The target was a bacterial CYTH domain-containing protein, with this sequence: MPNTFDAVPEGAHERSTAFLAVDAPQERLEQVMDEAGLHRGSLREQDGYTIPFREGGVLRIRVVEGDDQGRTGLEFTADGPTVERLEHIKQVAGEEVGASLGRSESLTWQPVD

The binder was a nanobody of 124 residues, which began as: QVQLQESGGGLVQAGGSLRLSCAASGRIDDDYNVGWFRQAPGKEREFVAAVVVSDDATYYADSVKGRFTISRDNAKNTVFLQMNSLKPEDTAVYYCAGLELFDGRMSGNGEDYWGKGTQVTVSS

Folding the sequences together gives this model.
Amino acid sequence: MPNTFDAVPEGAHERSTAFLAVDAPQERLEQVMDEAGLHRGSLREQDGYTIPFREGGVLRIRVVEGDDQGRTGLEFTADGPTVERLEHIKQVAGEEVGASLGRSESLTWQPVD
Amino acid sequence: QVQLQESGGGLVQAGGSLRLSCAASGRIDDDYNVGWFRQAPGKEREFVAAVVVSDDATYYADSVKGRFTISRDNAKNTVFLQMNSLKPEDTAVYYCAGLELFDGRMSGNGEDYWGKGTQVTVSS
Repeated sequence: MPNTFDAVPEGAHERSTAFLAVDAPQERLEQVMDEAGLHRGSLREQDGYTIPFREGGVLRIRVVEGDDQGRTGLEFTADGPTVERLEHIKQVAGEEVGASLGRSESLTWQPVD
Repeated sequence: QVQLQESGGGLVQAGGSLRLSCAASGRIDDDYNVGWFRQAPGKEREFVAAVVVSDDATYYADSVKGRFTISRDNAKNTVFLQMNSLKPEDTAVYYCAGLELFDGRMSGNGEDYWGKGTQVTVSS
């Protein structure tokens, strides 16, 4: 959509998602939240967390157990008001997941239109 | 210290509406969100809706998206939760809260603010 003087959407965001396959995803999510210290400032929901960032953007983490594709694990959604803020949120998510799993490696992110 | 006072709770039939209000005794810092949490018996307290003080960005739990709307008055002293299409599973004590935003690495020395709660009961 073209940008106009009067058509800047409130909360315009850059968005990406990632999925991490893990067993016992509810237990694993609590471990990630505890080890990363993400509980402070987080907004707990029934099946996950929403974590608004001070300098903009949000990380959402959701437990997936047997969805339509048979997946079991954690779904991450990162939204940033800018590309820079989105990349920061993705970096934080990747670092905390890597530390929790004892594995290297970044989440594999897919942009969302 | 900022004090938060909820009002507007009550008993309502499924499909009905309620509007909750949260009055703050003073200004809440720009580094905070203000919003609503709820706790049903035997469950942990969960997020419902929040507004970031600095830019009015809003966030909703998936379970209430499309049914609940958070807003603030012009003076920014009162936060409202309009709850439509209420379901029995929305039955809970609703708390107004101000929580410091996450800053990527934590130094969170800010104080959280919590109201006393207001009961919402949705009968079938």

Residues are numbered sequentially along each chain, not by an antibody scheme. The site centred on two stretches of the target, L38 to E45 and T50 to E55, with helical residues such as H88 and V92 alongside. It mixed hydrophobic side chains (L38, L43, I51, P52, F53) with charged ones, notably R40 and R54. Every structure and binding outcome described here was computed, not measured.

## Round 1: N33W and D56K

With N33W in CDR1 and D56K in CDR2, the nanobody was predicted to bind about as well as the starting design. Binder N33 had only grazed target L43 and P52, and binder D56 had no consistent partner. The variant could not be placed reliably on the target, so the tie said little about either new side chain. The starting sequence remained the working design.

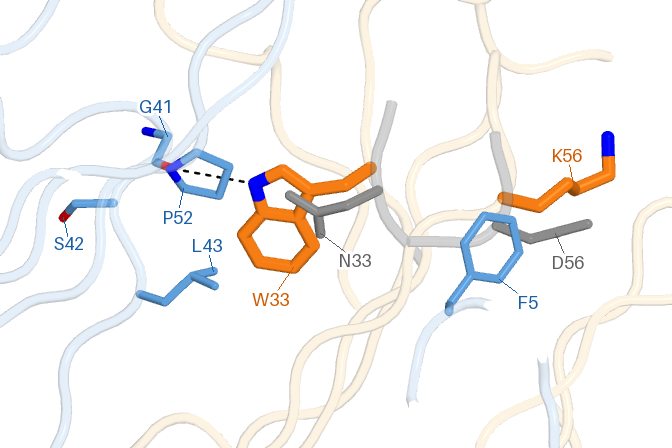
Binder mutations N33W and D56K with target F5, G41, S42, L43 and P52, showing old side chains in gray, new ones in orange and target residues in blue. Dashes in these pictures mark polar contacts in a single prediction; the text counts only contacts that most of the models share.

## Round 2: T58I

In silico, T58I in CDR2 raised affinity. Neither threonine nor isoleucine made lasting contact with the target here, although binder F102, in CDR3, gained contact with target V92. The local contacts did not explain the improvement. T58I entered the working design.

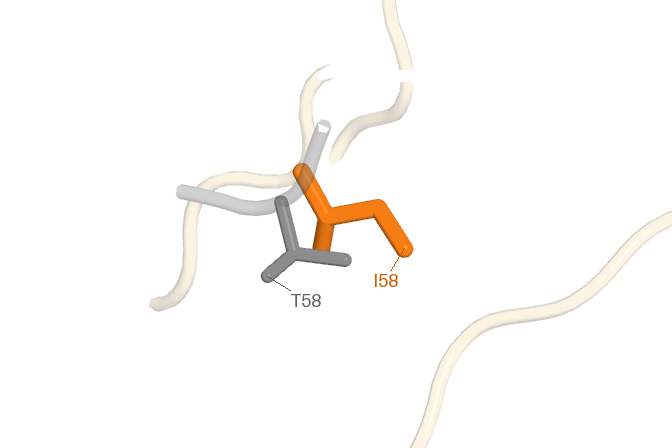
Binder mutation T58I, with no target residue near enough to be drawn.

## Round 3: E100S and L101S

Against the working design, the computed effect of E100S and L101S in CDR3 was strongly negative. Binder E100 had lain against target R40, formed a salt bridge with R54 and shared a backbone hydrogen bond with G41. Binder L101 had rested on target P52 and R54. Serine can still make backbone bonds, but lacks glutamate's charge and leucine's hydrophobic bulk. Either loss may have mattered, though the variant gave no dependable structure to check. Both mutations were dropped.

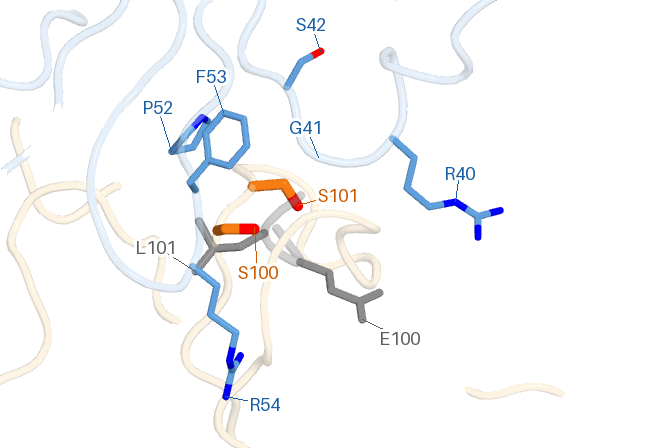
Binder mutations E100S and L101S with target R40, G41, P52 and R54.

## Round 4: G104D and N109E

The variant carrying G104D and N109E, both in CDR3, showed a large gain in predicted affinity. Where glycine had offered no stable contact, binder D104 hydrogen-bonded to target H88 and leaned on V92. Binder position 109 stayed unengaged. The nanobody also shifted, bringing the backbone of its L101 and D103 into hydrogen bonds with target R40. The new reach to the helix made D104 the likelier contributor, but added negative charge at either position could have suited this arginine-rich site. Both were kept.

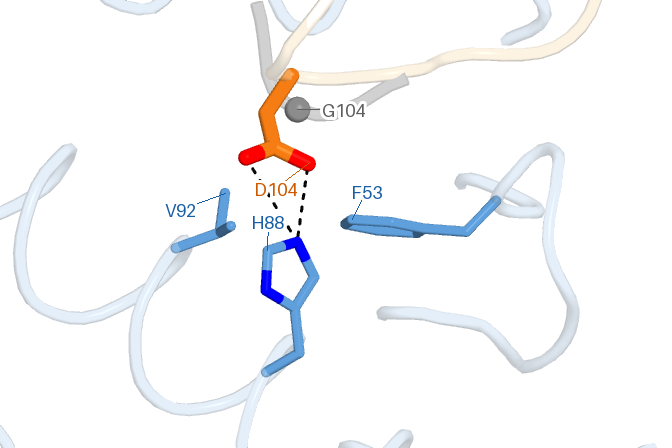
Binder mutation G104D with target F53, H88 and V92.

## Round 5: F102M and M106K

For modelled binding, F102M with M106K in CDR3 was highly detrimental. Binder M102 retained phenylalanine's hydrophobic partners, target L38, I51 and F53, but not its contact with R40. Binder K106 lost the backbone hydrogen bond that M106 had made to that arginine. As the pose moved, binder L101 and D103 also lost their bonds to it, although binder E100 gained a salt bridge there. This rearrangement around target R40 may have caused the loss, which could not be assigned to either mutation. The pair was discarded.

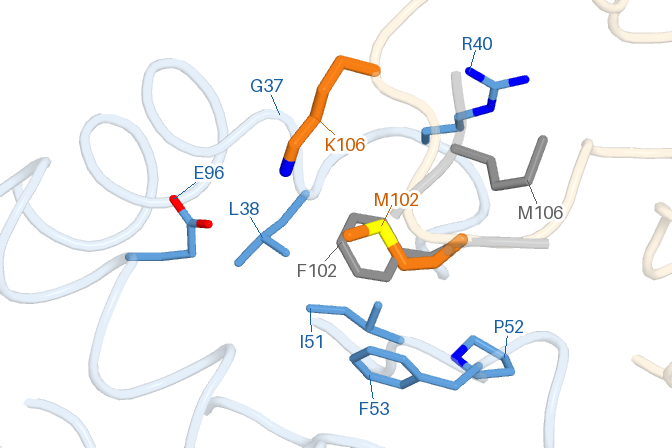
Binder mutations F102M and M106K with target L38, R40, I51, F53 and E96.

## Round 6: D31Y, D104N and R105M

Following D31Y in CDR1 and D104N and R105M in CDR3, the target was expected to be bound less well. Binder Y31 still lay against target R54, but without aspartate's salt bridge. Binder N104 let go of target H88 and V92, and binder M105 lost arginine's salt bridge to target E55. Each mutation removed a charge, so poorer electrostatic pairing was a plausible cause, with the individual shares unknown. None was kept.

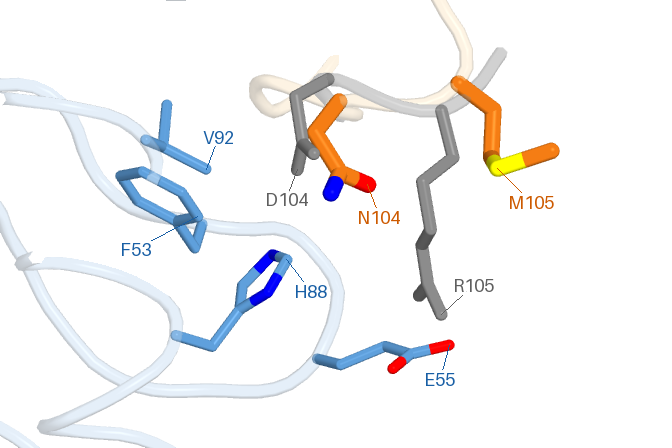
Binder mutations D104N and R105M with target F53, E55, H88 and V92.

## Round 7: F102I

F102I alone, in CDR3, sharply lowered affinity in silico. Isoleucine kept the backbone hydrogen bond with target R54 and still met I51 and F53, but no longer reached L38 or R40. The nanobody moved, and its L101 and D103 again lost their backbone bonds to target R40. Isoleucine branches close to the backbone and is shorter than phenylalanine, which suggested that this position needed reach as well as hydrophobicity. The working design kept F102.

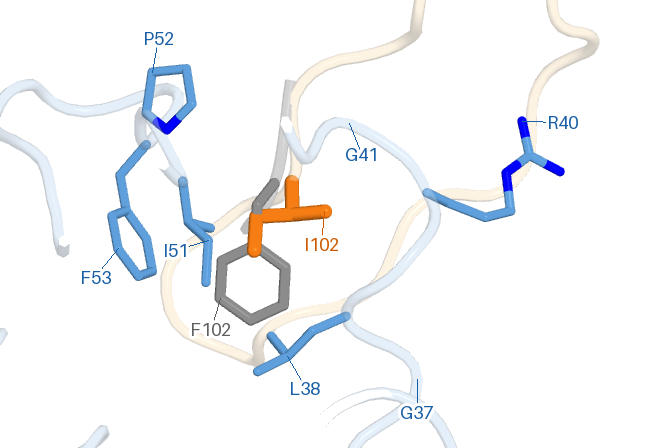
Binder mutation F102I with target L38, R40, I51 and F53.

## Round 8: Y59T, L99K and G108R

The computed outcome for Y59T in CDR2, with L99K and G108R in CDR3, was far below the working design. Binder Y59 had spread across target L43, T50, P52 and V58, a surface that threonine was probably too small to cover. Binder L99 had contacted target G41, and binder G108 had skimmed target R40, so the new positive charges may also have been repelled by that arginine. No trustworthy placement emerged to test either idea, and the mutations were dropped.

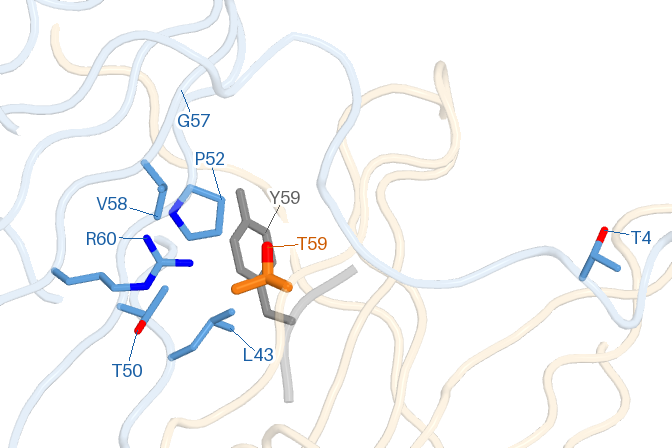
Binder mutation Y59T with target L43, T50, P52 and V58.

## Round 9: A57S, F102M and G110S

Combining A57S in CDR2 with F102M and G110S in CDR3 brought a gain in predicted affinity. Binder S57 had no regular partner, while binder S110 added a contact with target R40 that glycine had lacked. This time binder M102 kept all of phenylalanine's partners, including target R40, and binder E100 gained a salt bridge to that arginine, although binder D103 lost its backbone bond there. Methionine, long and flexible, could apparently replace the ring in suitable surroundings. All three mutations were carried forward, with no way to divide the credit.

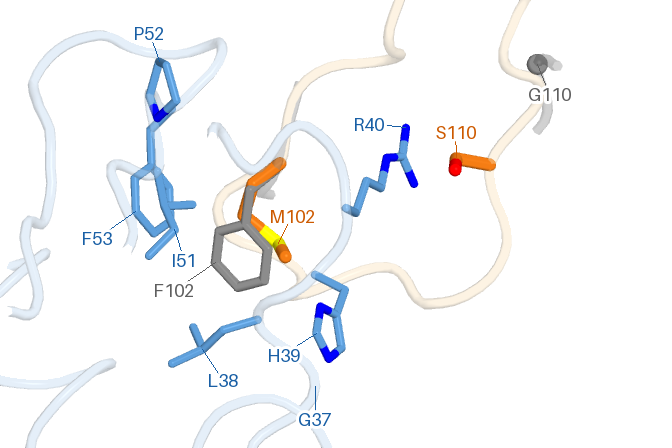
Binder mutations F102M and G110S with target L38, R40, I51 and F53.

## Round 10: Y59S, D104G and S107G

Y59S in CDR2, together with D104G and S107G in CDR3, was severely detrimental to predicted binding. By now binder D104 had a salt bridge to target R85, a hydrogen bond to H88 and a backbone bond to E55. Binder Y59 covered the patch around target P52, and binder S107 touched target R40. Trimming these side chains presumably removed both packing and polar interactions, but the variant's position was too uncertain to tell. The working design stood.

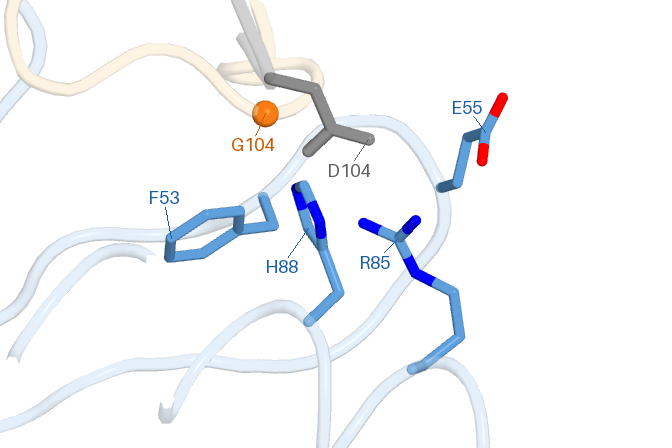
Binder mutation D104G with target F53, E55, R85 and H88.

## Round 11: E100D and D104S

After E100D and D104S in CDR3, the nanobody was predicted to bind far less well. Binder E100 had been salt-bridged to target R40, and binder D104 to target R85. Aspartate keeps glutamate's charge on an arm one carbon shorter, while serine has no charge, so either pairing could have suffered. That remained an inference, since the variant had no convincing pose. Neither mutation was retained.

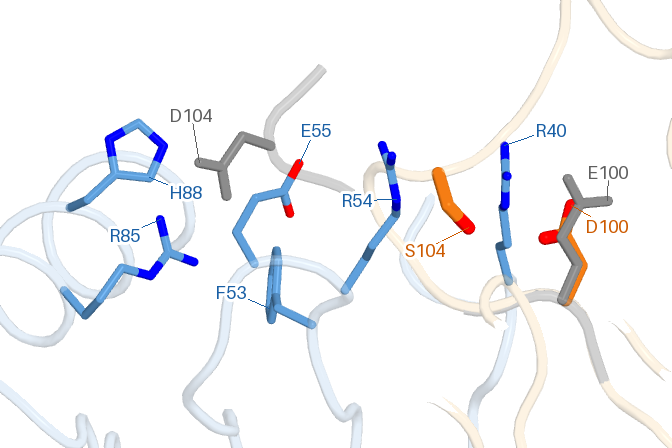
Binder mutations E100D and D104S, overlaid on the earlier design's pose, with target R40, R54, E55, R85 and H88.

## Round 12: D103F

In the calculations, D103F in CDR3 greatly reduced affinity. Binder D103 had made only glancing contact with target R40, F53, R54 and E55. Phenylalanine settled against target R54, but the nanobody shifted, separating binder A61, L99 and E100 from their packing partners, target E45, G41 and R40 respectively. A small acid probably suited the space near these arginines better than a bulky ring. The mutation was rejected.

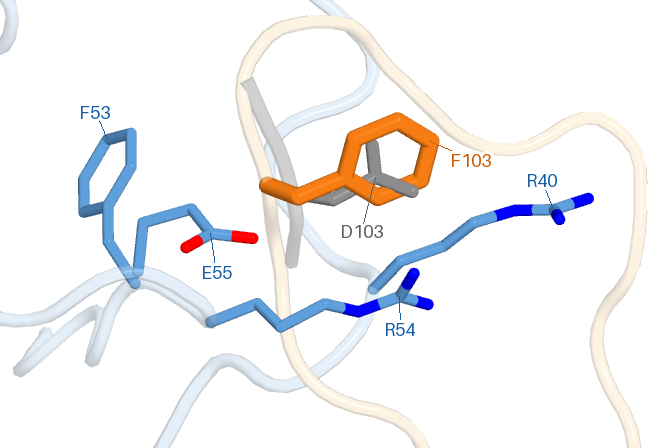
Binder mutation D103F with target R40, F53, R54 and E55.

## Round 13: D31G

Compared with the working design, the computed result for D31G in CDR1 was essentially flat. Glycine gave up aspartate's packing and salt bridge with target R54 and hardly reached it at all. The bridge therefore seemed to contribute little, as often happens when charged groups can interact with water instead. The working design retained D31.

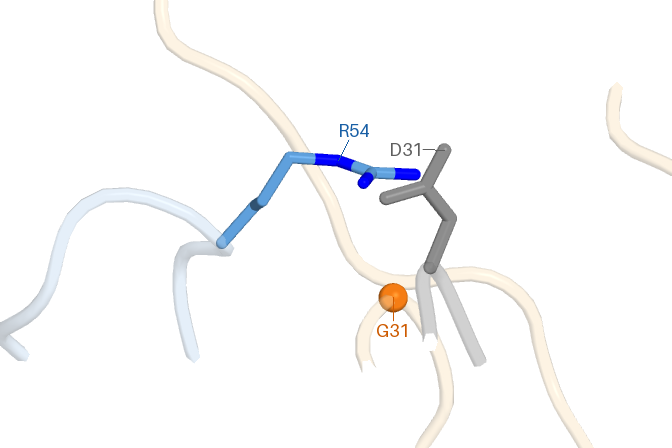
Binder mutation D31G with target R54.

## Round 14: D103Y

The CDR3 variant D103Y showed a large loss of predicted affinity. Like phenylalanine, tyrosine replaced aspartate's light contacts by lying against target R54, and the pose changed. Binder E100 lost its packing against target R40, while binder L101 and D62 lost backbone bonds to target R40 and E45 respectively. Adding a hydroxyl did not rescue the ring, supporting the idea that small size, negative charge or both mattered here. D103 stayed.

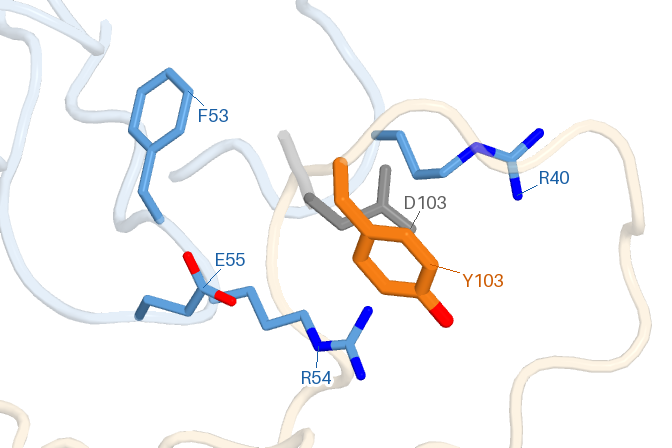
Binder mutation D103Y with target R40, F53, R54 and E55.

## Round 15: V52L

For predicted binding, V52L in CDR2 was very damaging. Binder V52 had merely brushed target P52, and the leucine variant could not be positioned with confidence. So faint a contact did not explain so large a loss, though the bigger side chain may have disturbed the nanobody's own packing. Valine was kept.

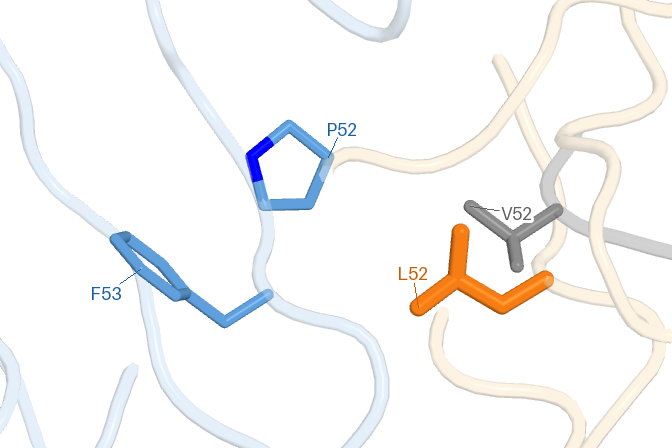
Binder mutation V52L with target P52 and F53.

## Round 16: D31W and G108Q

With D31W in CDR1 and G108Q in CDR3, binding was expected to be much weaker. Binder W31 lay against target R54 without the salt bridge, and binder Q108, like glycine, scarcely met target R40. Elsewhere, binder M102 gained a backbone bond with target P52 but lost R40, and binder D104 lost its backbone bond to target E55. Since round 13 had suggested that the bridge was dispensable, added bulk at one or both positions was the likelier cause. The pair was dropped.

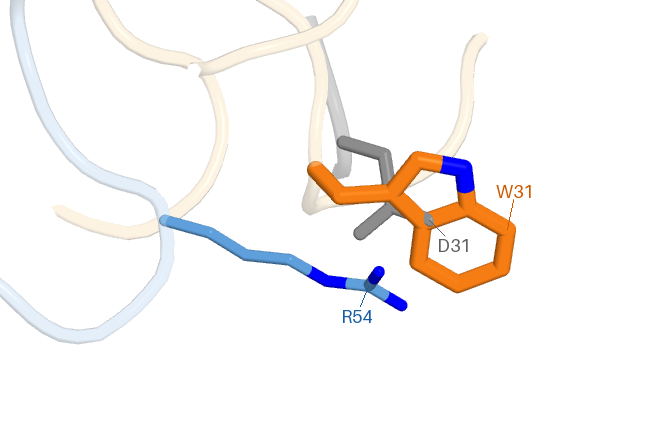
Binder mutation D31W with target R54.

## Round 17: N33L

N33L in CDR1 increased affinity in silico. Asparagine had been hydrogen-bonded to the backbone of target G41, whereas leucine nestled against target L43. Binder framework residues F37 and E44 gained contact with target L43 and R44 respectively, while some other contacts lapsed, including that of binder A50 with target L43. A medium-sized hydrophobic group seemed to suit this spot, where the larger tryptophan, paired with D56K, had brought no gain. N33L joined the working design.

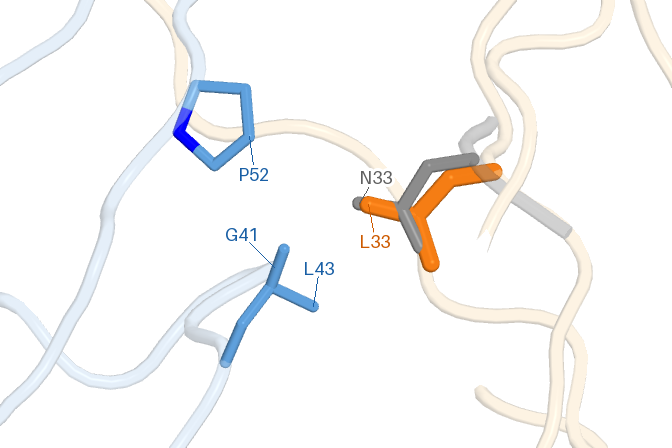
Binder mutation N33L with target G41, L43 and P52.

## Round 18: M106K

Computed on its own, M106K in CDR3 came out about level with the working design. Binder M106 had by now settled against target L38, F53, V92 and E96. Lysine kept only target E96, forming a salt bridge that perhaps offset the lost hydrophobic packing. Both mutations of round 5 were thus tolerated together here, suggesting that their effect depended on the surrounding sequence. With no gain, M106 was retained.

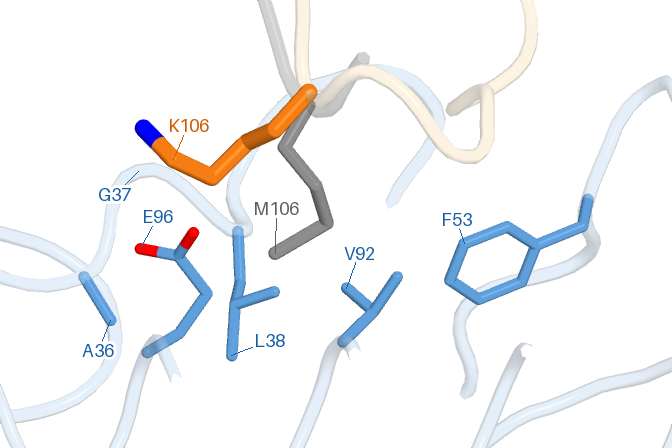
Binder mutation M106K with target L38, F53, V92 and E96.

## The final design and what the target favored

The best design came from round 17 and carried N33L, A57S, T58I, F102M, G104D, N109E and G110S. It was predicted to bind far better than the starting nanobody, with a confidently modelled interface.

Its sequence was: QVQLQESGGGLVQAGGSLRLSCAASGRIDDDYLVGWFRQAPGKEREFVAAVVVSDDSIYYADSVKGRFTISRDNAKNTVFLQMNSLKPEDTAVYYCAGLELMDDRMSGESEDYWGKGTQVTVSS

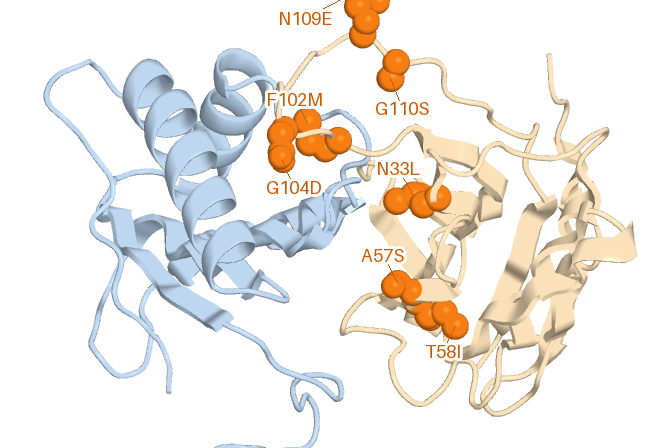
The whole final complex, with the target in pale blue, the binder in pale orange and the side chains that differ from the start as orange spheres.

The predictions favored a CDR3 that combined backbone hydrogen bonds with hydrophobic packing. Binder E100, L101 and M102 made backbone bonds to target G41, R40 and R54 respectively. Binder position 102 appeared to need a long hydrophobic side chain, phenylalanine or methionine, spanning target L38, R40, I51 and F53. Around target L43, the favored arrangement was leucine at binder position 33 alongside the aromatic F37, F47 and Y59.

They also favored acids facing the target's basic residues: binder E100 at target R40, binder D103 at target R40 and R54, and binder D104 at target R85 and H88. The evidence was firmest for D103, because binder positions 59, 100, 101 and 104 were only ever changed in combination. Not every salt bridge helped, as removing one at binder position 31 or adding one at 106 left predicted affinity about the same.

The predictions argued against aromatic rings at binder position 103, isoleucine at 102 and leucine at 52. Less directly, they argued against shrinking binder residues 59, 100, 101 or 104, or enlarging 108. Several of the largest computed losses came with disturbed contacts around target R40 and G41, so a new local contact was unlikely to pay if it pulled CDR3 away from that loop.